# Nanobody mutations at the surface of a SWIM-type domain-containing protein

The target is a SWIM-type domain-containing protein from Cunninghamellaceae.

Target sequence: MNEQQSESLLNEVLGTIQHSKEMTYDQVRVLHCLLGNTVVEALHLIDTDSVARLECGDQAKRHLYRIQDTVEAPKEKKETQLCFLLPRHCTCGVFLSSVICEQKALVCRHVLAALLFEALQRQQGIITLDEETFAEILYTWNPPTTHRT

Starting nanobody, numbered sequentially: QVQLQESGGGLVQAGGSLRLSCAASGRSIDDYAMGWFRQAPGKEREFVATIYGFLDYTYYTDSVKGRFTISRDNAKNTVYLQMNSLKPDDTAVYYCAALSRVGRIIRRPESYDYWGQGTQVTVSS

Predicted starting complex, target first:
């Protein structure tokens, strides 16, 4: 299966999940064949309630996704990544290296978790922000390699 | 649709070990996320561990990490909870549960569709 066919299949499965608002184990098996362990990692982020949709503006038209990554972080600390879905983008190193540079992956676990969050139409985890706070997050979202507080 | 039966509970001294079993019938555990929950007297049912029936991915509550191990044997359609270094605080009724839909929060008992009847674990000092 070539890269274009793989992306088309991913989008088709996401569309069926969005239509039904549910994800079946057969759909997970298809995604796992397509994306491998990335699916397991994204499910973990969904299962642990680690995805938030940050919204602002008139009728919540502007949004991004905050992912508190629990897969590789120490138990007491979590790394935060920011994602967009149009176009698909993530602040994580895997997105840059494996998705963009090497083109070995269609998505990172964070983008996939955001895609699943949206397809499942989850209402829990939606956070409404004022425009100044949202703009500040966008302005500063390109985090340094050092820690944040 | 799936029936779950726990076994292996009992009385054990602190520091001891027990292995709980959850035998499933009616449907394959491959079609579920399988979880263990526990309920101590006067407390709400709390999450212990989960494994997907068709993946080897596991997740544990913090208080049992390093001491408890969830596993499965698909040929026997059975999920296990190996409990080592038991503490009096681990005393509870342990429940096996099955979650038939993906994308629900696995730590919440409300997410699970099928439950066993429970097995008592008592850890004495």
């Amino acid at each position: 299966m070539n890269e274009q066919q793989s992306e088309s299949l991913l989008n088709e499965v996401l569309g069926t999940i969005q239509h039904s608002k549910e994800m079946t184990y057969d759909q997970v098996r298809v995604l796992h064949c397509l994306l491998g362990n990335t699916v397991v990692e994204a499910l973990h982020l969904i299962d642990t309630d680690s995805v938030a949709r940050l919204e602002c503006g008139d009728q919540a038209k502007r949004h991004l996704y905050r992912i508190q990554d629990t897969v590789e972080a120490p138990k007491e600390k979590k790394e935060t990544q920011l994602c967009f879905l149009l176009p698909r983008h993530c602040t994580c190193g895997v997105f840059l290296s494996s998705v963009i540079c090497e083109q070995k992956a269609l998505v990172c676990r964070h983008v996939l978790a955001a895609l699943l969050f949206e397809a499942l139409q989850r209402q829990q985890g939606i956070i409404t922000l004022d425009e100044e706070t949202f703009a500040e997050i966008l302005y500063t979202w390109n985090p340094p390699t050092t820690h944040r507080t | 649709q799936v029936q779950l039966q726990e076994s292996g509970g009992g009385l054990v001294q602190a520091g001891g070990s027990l292995r709980l079993s959850c035998a499933a019938s009616g449907r394959s555990i491959d079609d579920y996320a399988m979880g263990w929950f526990r309920q101590a007297p006067g407390k709400e049912r709390e999450f212990v561990a989960t494994i997907y029936g068709f993946l080897d991915y596991t997740y544990y509550t913090d208080s049992v990490k390093g001491r408890f191990t969830i596993s499965r044997d698909n040929a026997k359609n059975t999920v296990y909870l190996q409990m080592n270094s038991l503490k009096p605080d681990d005393t509870a009724v342990y429940y096996c549960a099955a979650l038939s839909r993906v994308g629900r929060i696995i730590r919440r008992p409300e997410s699970y569709d099928y439950w066993g009847q429970g097995t008592q674990v008592t850890v004495s000092s």

All structures and outcomes described here are computed predictions, not laboratory measurements.

## Round 1: Y32W/Y52R

The nanobody's Tyr32 (CDR1) grazes target Tyr25, while its Tyr52 (CDR2) rests against target Leu43 and hydrogen-bonds to Asp47. Y32W/Y52R is expected to enhance affinity and becomes the template, the design on which subsequent mutations are made. Trp32 remains peripheral, but Arg52 hydrogen-bonds to target Tyr25 and forms a salt bridge with Asp47. This charge pairing is the likelier contributor, although neither mutation is tested alone.

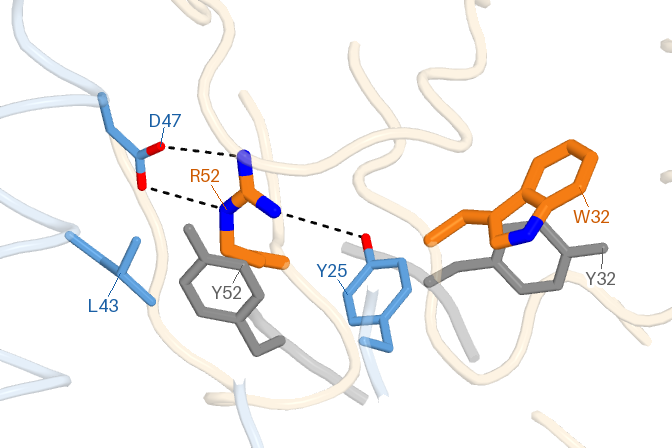
Y52R and Y32W beside target Tyr25, Leu43 and Asp47, with old side chains gray, new ones orange and target residues blue. Each close-up shows one of several predicted models, with close polar atoms joined by dashes; a bond that most other predictions lack is treated as absent in the text.

## Round 2: F54V/S100Y

Binder Phe54 (CDR2) lies against target Tyr25, Val28 and Arg29, and Ser100 (CDR3) skims Tyr25. Predicted affinity is essentially unchanged by F54V/S100Y, so the template stays. Val54 keeps the same partners, and Tyr100 makes a backbone hydrogen bond to target Tyr25. However, binder Val102 loses its backbone pairing with target Met23, so gains and losses may cancel.

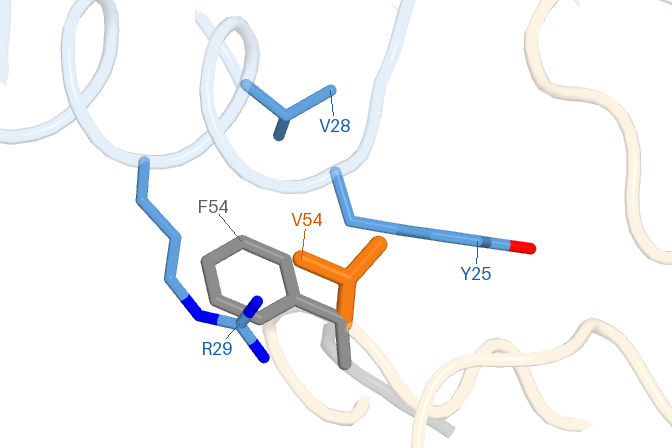
F54V with target Tyr25, Val28 and Arg29.

## Round 3: R52N/F54Y

R52N/F54Y replaces the arginine linking target Tyr25 and Asp47 and adds a hydroxyl to the ring beside Val28 and Arg29. The variant is predicted to bind far more weakly and is discarded. No reliable pose emerges for inspection. Short, neutral asparagine cannot form the salt bridge, but the tyrosine may also contribute.

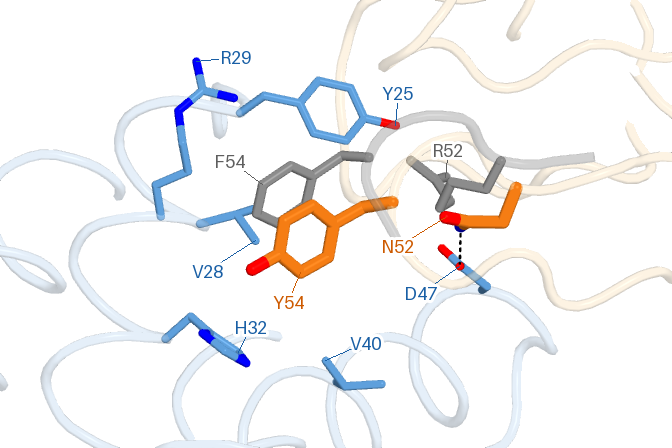
F54Y and R52N with target Tyr25, Val28, Arg29, His32, Val40 and Asp47.

## Round 4: W32Y/A33T

In CDR1, Trp32 and Ala33 both make only glancing contact with target Tyr25. With W32Y/A33T, the nanobody is predicted to bind more tightly, and both mutations enter the template. The restored Tyr32 stays marginal, whereas Thr33 hydrogen-bonds to Tyr25 through both backbone and side chain. Its added hydroxyl plausibly helps secure the target's tyrosine.

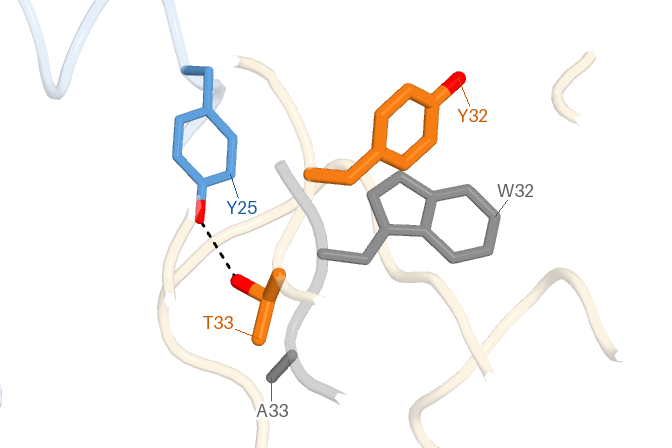
A33T and W32Y beside target Tyr25.

## Round 5: F54H/S100T

Binder Phe54 now covers target Tyr25, Val28, Arg29 and His32, while Ser100 brushes Met23, Thr24 and Tyr25. F54H/S100T is expected to reduce affinity sharply and is dropped. His54 retains only Arg29, and Thr100 hardly engages the target. A polar imidazole probably suits this partly hydrophobic patch poorly, though its effect is not isolated.

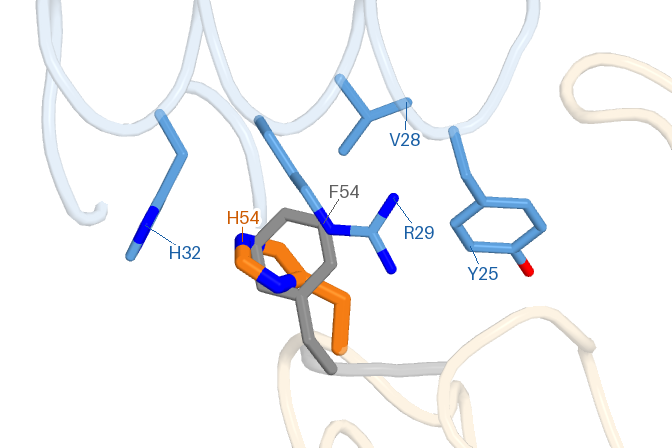
F54H with target Tyr25, Val28, Arg29 and His32.

## Round 6: L55I/Y57L

In CDR2, Leu55 contacts target Val28, His32 and Val40, and Tyr57 lies against Val40 and His44, hydrogen-bonding to the latter. Tighter binding is predicted for L55I/Y57L, which becomes the template. Ile55 keeps only Val40, but Leu57 spans Val40, Leu43 and His44, and binder Tyr59 takes over hydrogen bonding to His44. Branched aliphatic side chains appear to fit this helical surface well.

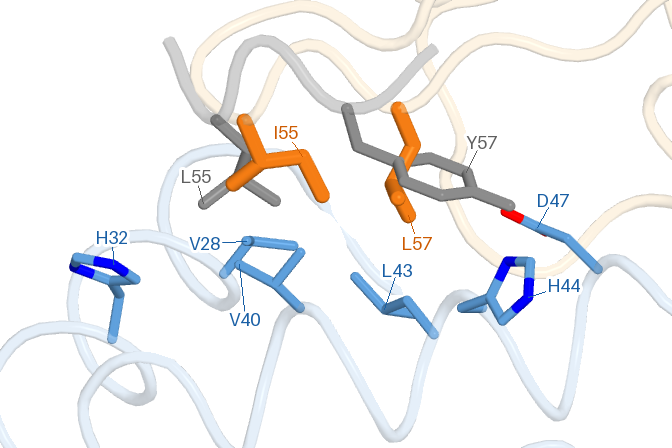
Y57L and L55I with target Val28, His32, Val40, Leu43, His44 and Asp47.

## Round 7: T33S/L57F

T33S/L57F removes a methyl group from the binder's hydrogen-bond partner for target Tyr25 and puts a ring in place of the leucine touching Val40, Leu43 and His44. Predicted affinity falls steeply, and the template is retained. Ser33 preserves the hydrogen bond, but Phe57 reaches only His44, and binder Tyr59 loses its bond to that histidine. Poorer packing at position 57 is the more evident explanation.

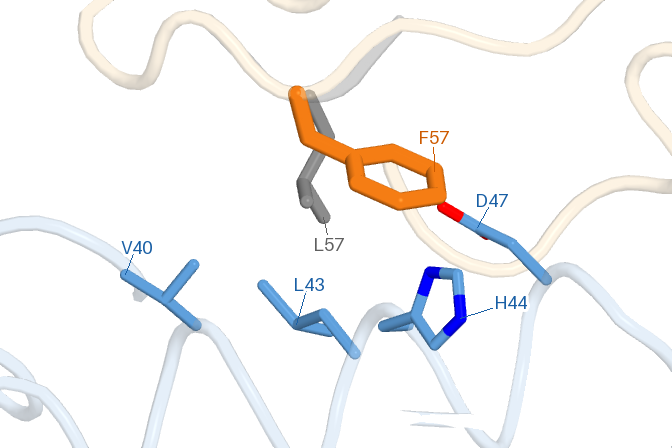
L57F with target Val40, Leu43, His44 and Asp47.

## Round 8: D30N/L99M

Binder Asp30 (CDR1) holds target Arg29 through a backbone hydrogen bond and a salt bridge; Leu99 (CDR3) scarcely meets Tyr25. D30N/L99M is expected to leave affinity about the same and is not adopted. Asn30 keeps only the backbone bond, and Met99 makes no stable contact. The charge at position 30 seems dispensable, perhaps because binder Asp31 also lies near Arg29.

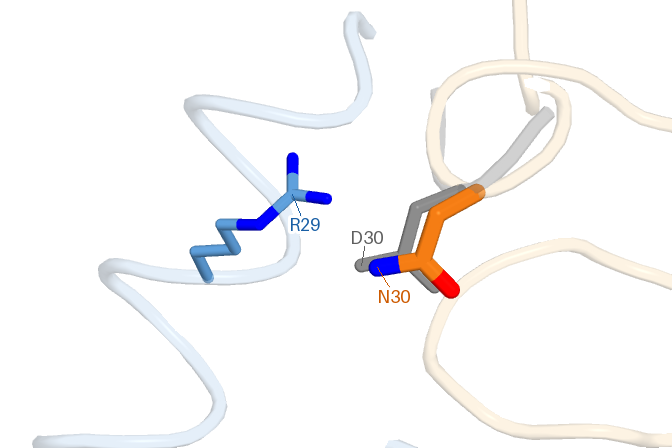
D30N beside target Arg29.

## Round 9: F54M/R104Y

Binder Phe54 sits against target Val28, Arg29 and His32, and Arg104 (CDR3) forms a salt bridge with Glu22. F54M/R104Y is predicted to bind much more weakly and is set aside. Met54 touches target Tyr25, Arg29 and His32 but misses Val28, while Tyr104 finds no lasting partner. Losing the salt bridge, the Val28 contact or both could account for the decline.

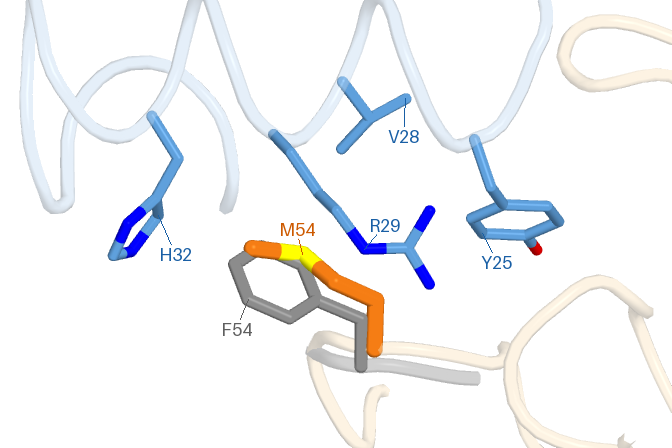
F54M with target Tyr25, Val28, Arg29 and His32.

## Round 10: G53K/R101Y

Gly53 (CDR2) just reaches target Tyr25, and Arg101 (CDR3) leans on Glu22. A large reduction in affinity is expected from G53K/R101Y, so the template stands. Lys53 brings a positive charge close to target Arg29, while Tyr101 contacts Glu22 and Thr24 but offers the glutamate no countercharge. Both mutations plausibly worsen the electrostatic match.

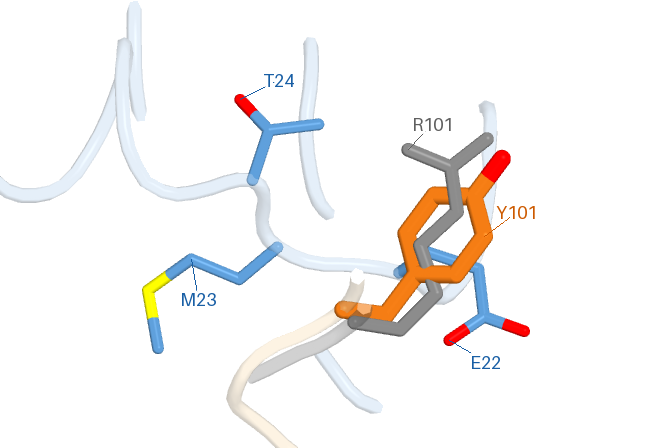
R101Y with target Glu22, Met23 and Thr24.

## Round 11: Y32E/I105P

Binder Tyr32 grazes target Tyr25, and Ile105 (CDR3) lightly touches Arg122 and Gln124. Y32E/I105P makes no appreciable difference to predicted affinity and is not carried forward. Glu32 remains marginal, and Pro105 has no persistent contact. Tolerance of such different chemistry suggests that neither side chain bears much of the interface.

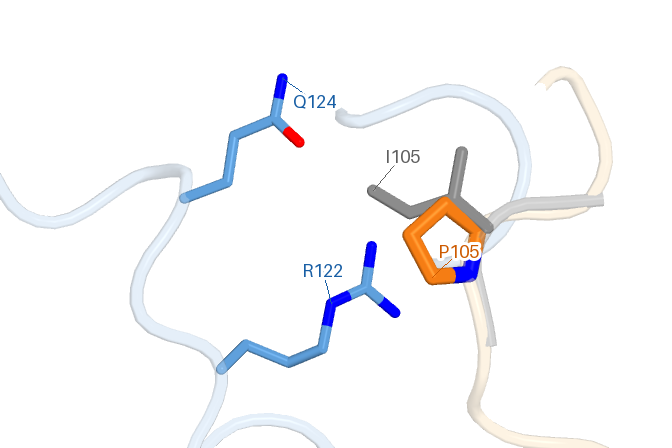
I105P with target Arg122 and Gln124.

## Round 12: V102W/R107Q

In CDR3, Val102 pairs backbones with target Met23 and nestles among Met23, Thr24, Tyr25, Val28 and Leu43. Binder Arg107 hydrogen-bonds to the target's Asp47 backbone and forms a salt bridge with Asp49. V102W/R107Q is expected to reduce affinity and is rejected. Trp102 keeps most contacts and hydrogen-bonds to Tyr25, as binder Arg52 loses its own bond there. Gln107 disengages, so the cost may reflect lost charge pairing, the bulky indole or both.

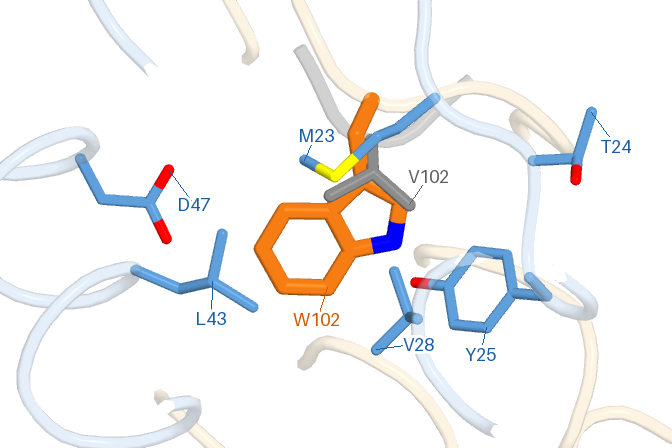
V102W with target Met23, Thr24, Tyr25, Val28, Leu43 and Asp47.

## Round 13: F54L/V102L

F54L/V102L places leucine at the binder positions facing target Val28, Arg29 and His32 (Phe54) and the hollow around Met23, Tyr25 and Leu43 (Val102). Far weaker binding is predicted, and the template is kept. The complex cannot be modelled with confidence, so contacts offer no explanation. Since both mutations preserve hydrophobicity, shape may matter at one or both sites.

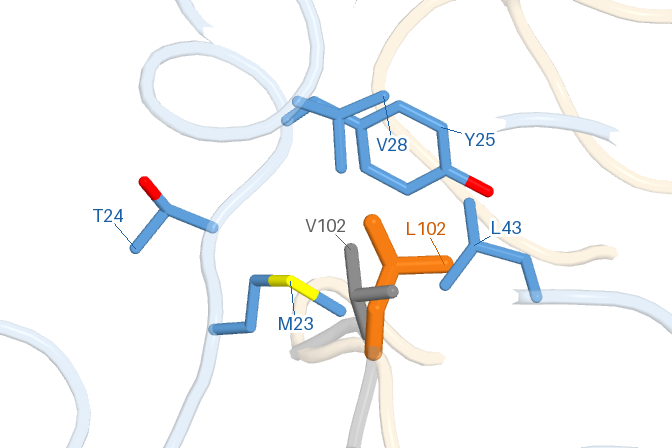
V102L with target Met23, Thr24, Tyr25, Val28 and Leu43.

## Round 14: F54Y/I55E

Binder Phe54 covers target Val28, Arg29 and His32, and neighboring Ile55 rests on Val40. F54Y/I55E is expected to reduce affinity greatly and is abandoned. Tyr54 adds contact with target Tyr25 and a hydrogen bond to His32, but Glu55 sets a carboxylate against nonpolar Val40, and binder Leu57 loses Leu43. Shielding that charge from water is probably costly, although Tyr54 also appears in the unfavorable round 3 variant.

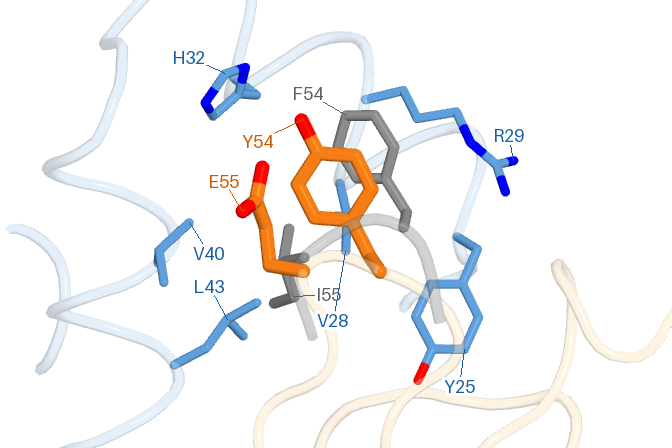
F54Y and I55E with target Tyr25, Val28, Arg29, His32, Val40 and Leu43.

## Round 15: G53V/S100I

Binder Gly53 skims target Tyr25, and Ser100 brushes Met23, Thr24 and Tyr25. The G53V/S100I variant is predicted to bind more tightly and becomes the template. Val53 has no stable target contact and Ile100 stays peripheral, so their own contacts do not explain the gain. Binder Arg52 now packs against Tyr25 and Ile55 against Leu43, hinting at an indirect effect on loop shape.

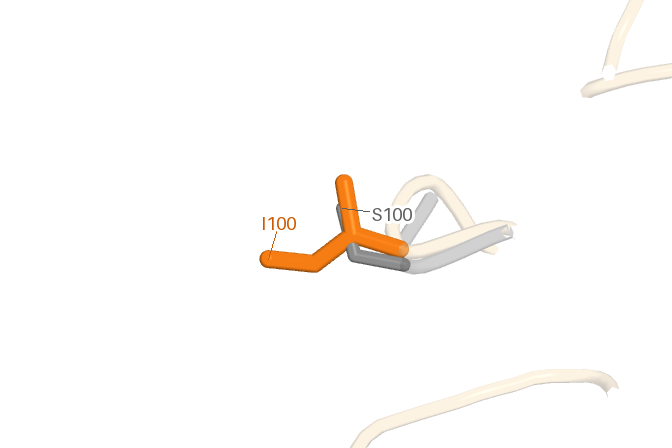
S100I, with no target residue close enough to be drawn.

## The final design and what the target favors

The best design carries A33T/Y52R/G53V/L55I/Y57L/S100I. It has a confidently modelled interface and is predicted to bind far more tightly than the starting nanobody.

Final sequence: QVQLQESGGGLVQAGGSLRLSCAASGRSIDDYTMGWFRQAPGKEREFVATIRVFIDLTYYTDSVKGRFTISRDNAKNTVYLQMNSLKPDDTAVYYCAALIRVGRIIRRPESYDYWGQGTQVTVSS

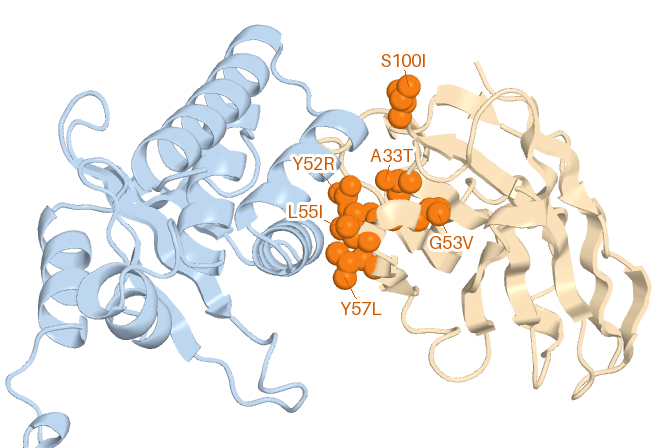
The final complex, with the target pale blue, the binder pale orange and side chains that differ from the start as orange spheres.

Because mutations come in pairs, individual preferences remain inferences. The predictions favor a hydrophobic center: binder Phe54 against target Val28, Arg29 and His32, aliphatic Ile55 and Leu57 over Val40 and Leu43, and compact Val102 backbone-paired with Met23. Around it, they favor binder Thr33 and Arg52 hydrogen-bonding to target Tyr25, and Tyr59 to His44 and Asp47. Charges are best matched, with binder Arg52 facing target Asp47, Arg101 and Arg104 near Glu22, and Asp31 beside Arg29.

Binder positions 30, 32, 99 and 105 appear permissive, and the nonpolar pair Val53/Ile100 is favored. Position 54 warrants caution, since only valine, accompanied by Tyr100, replaces phenylalanine without a predicted loss. The predictions argue against lysine at 53, an acid at 55, phenylalanine at 57, larger residues at 102, and removing the arginines at 52, 101, 104 or 107.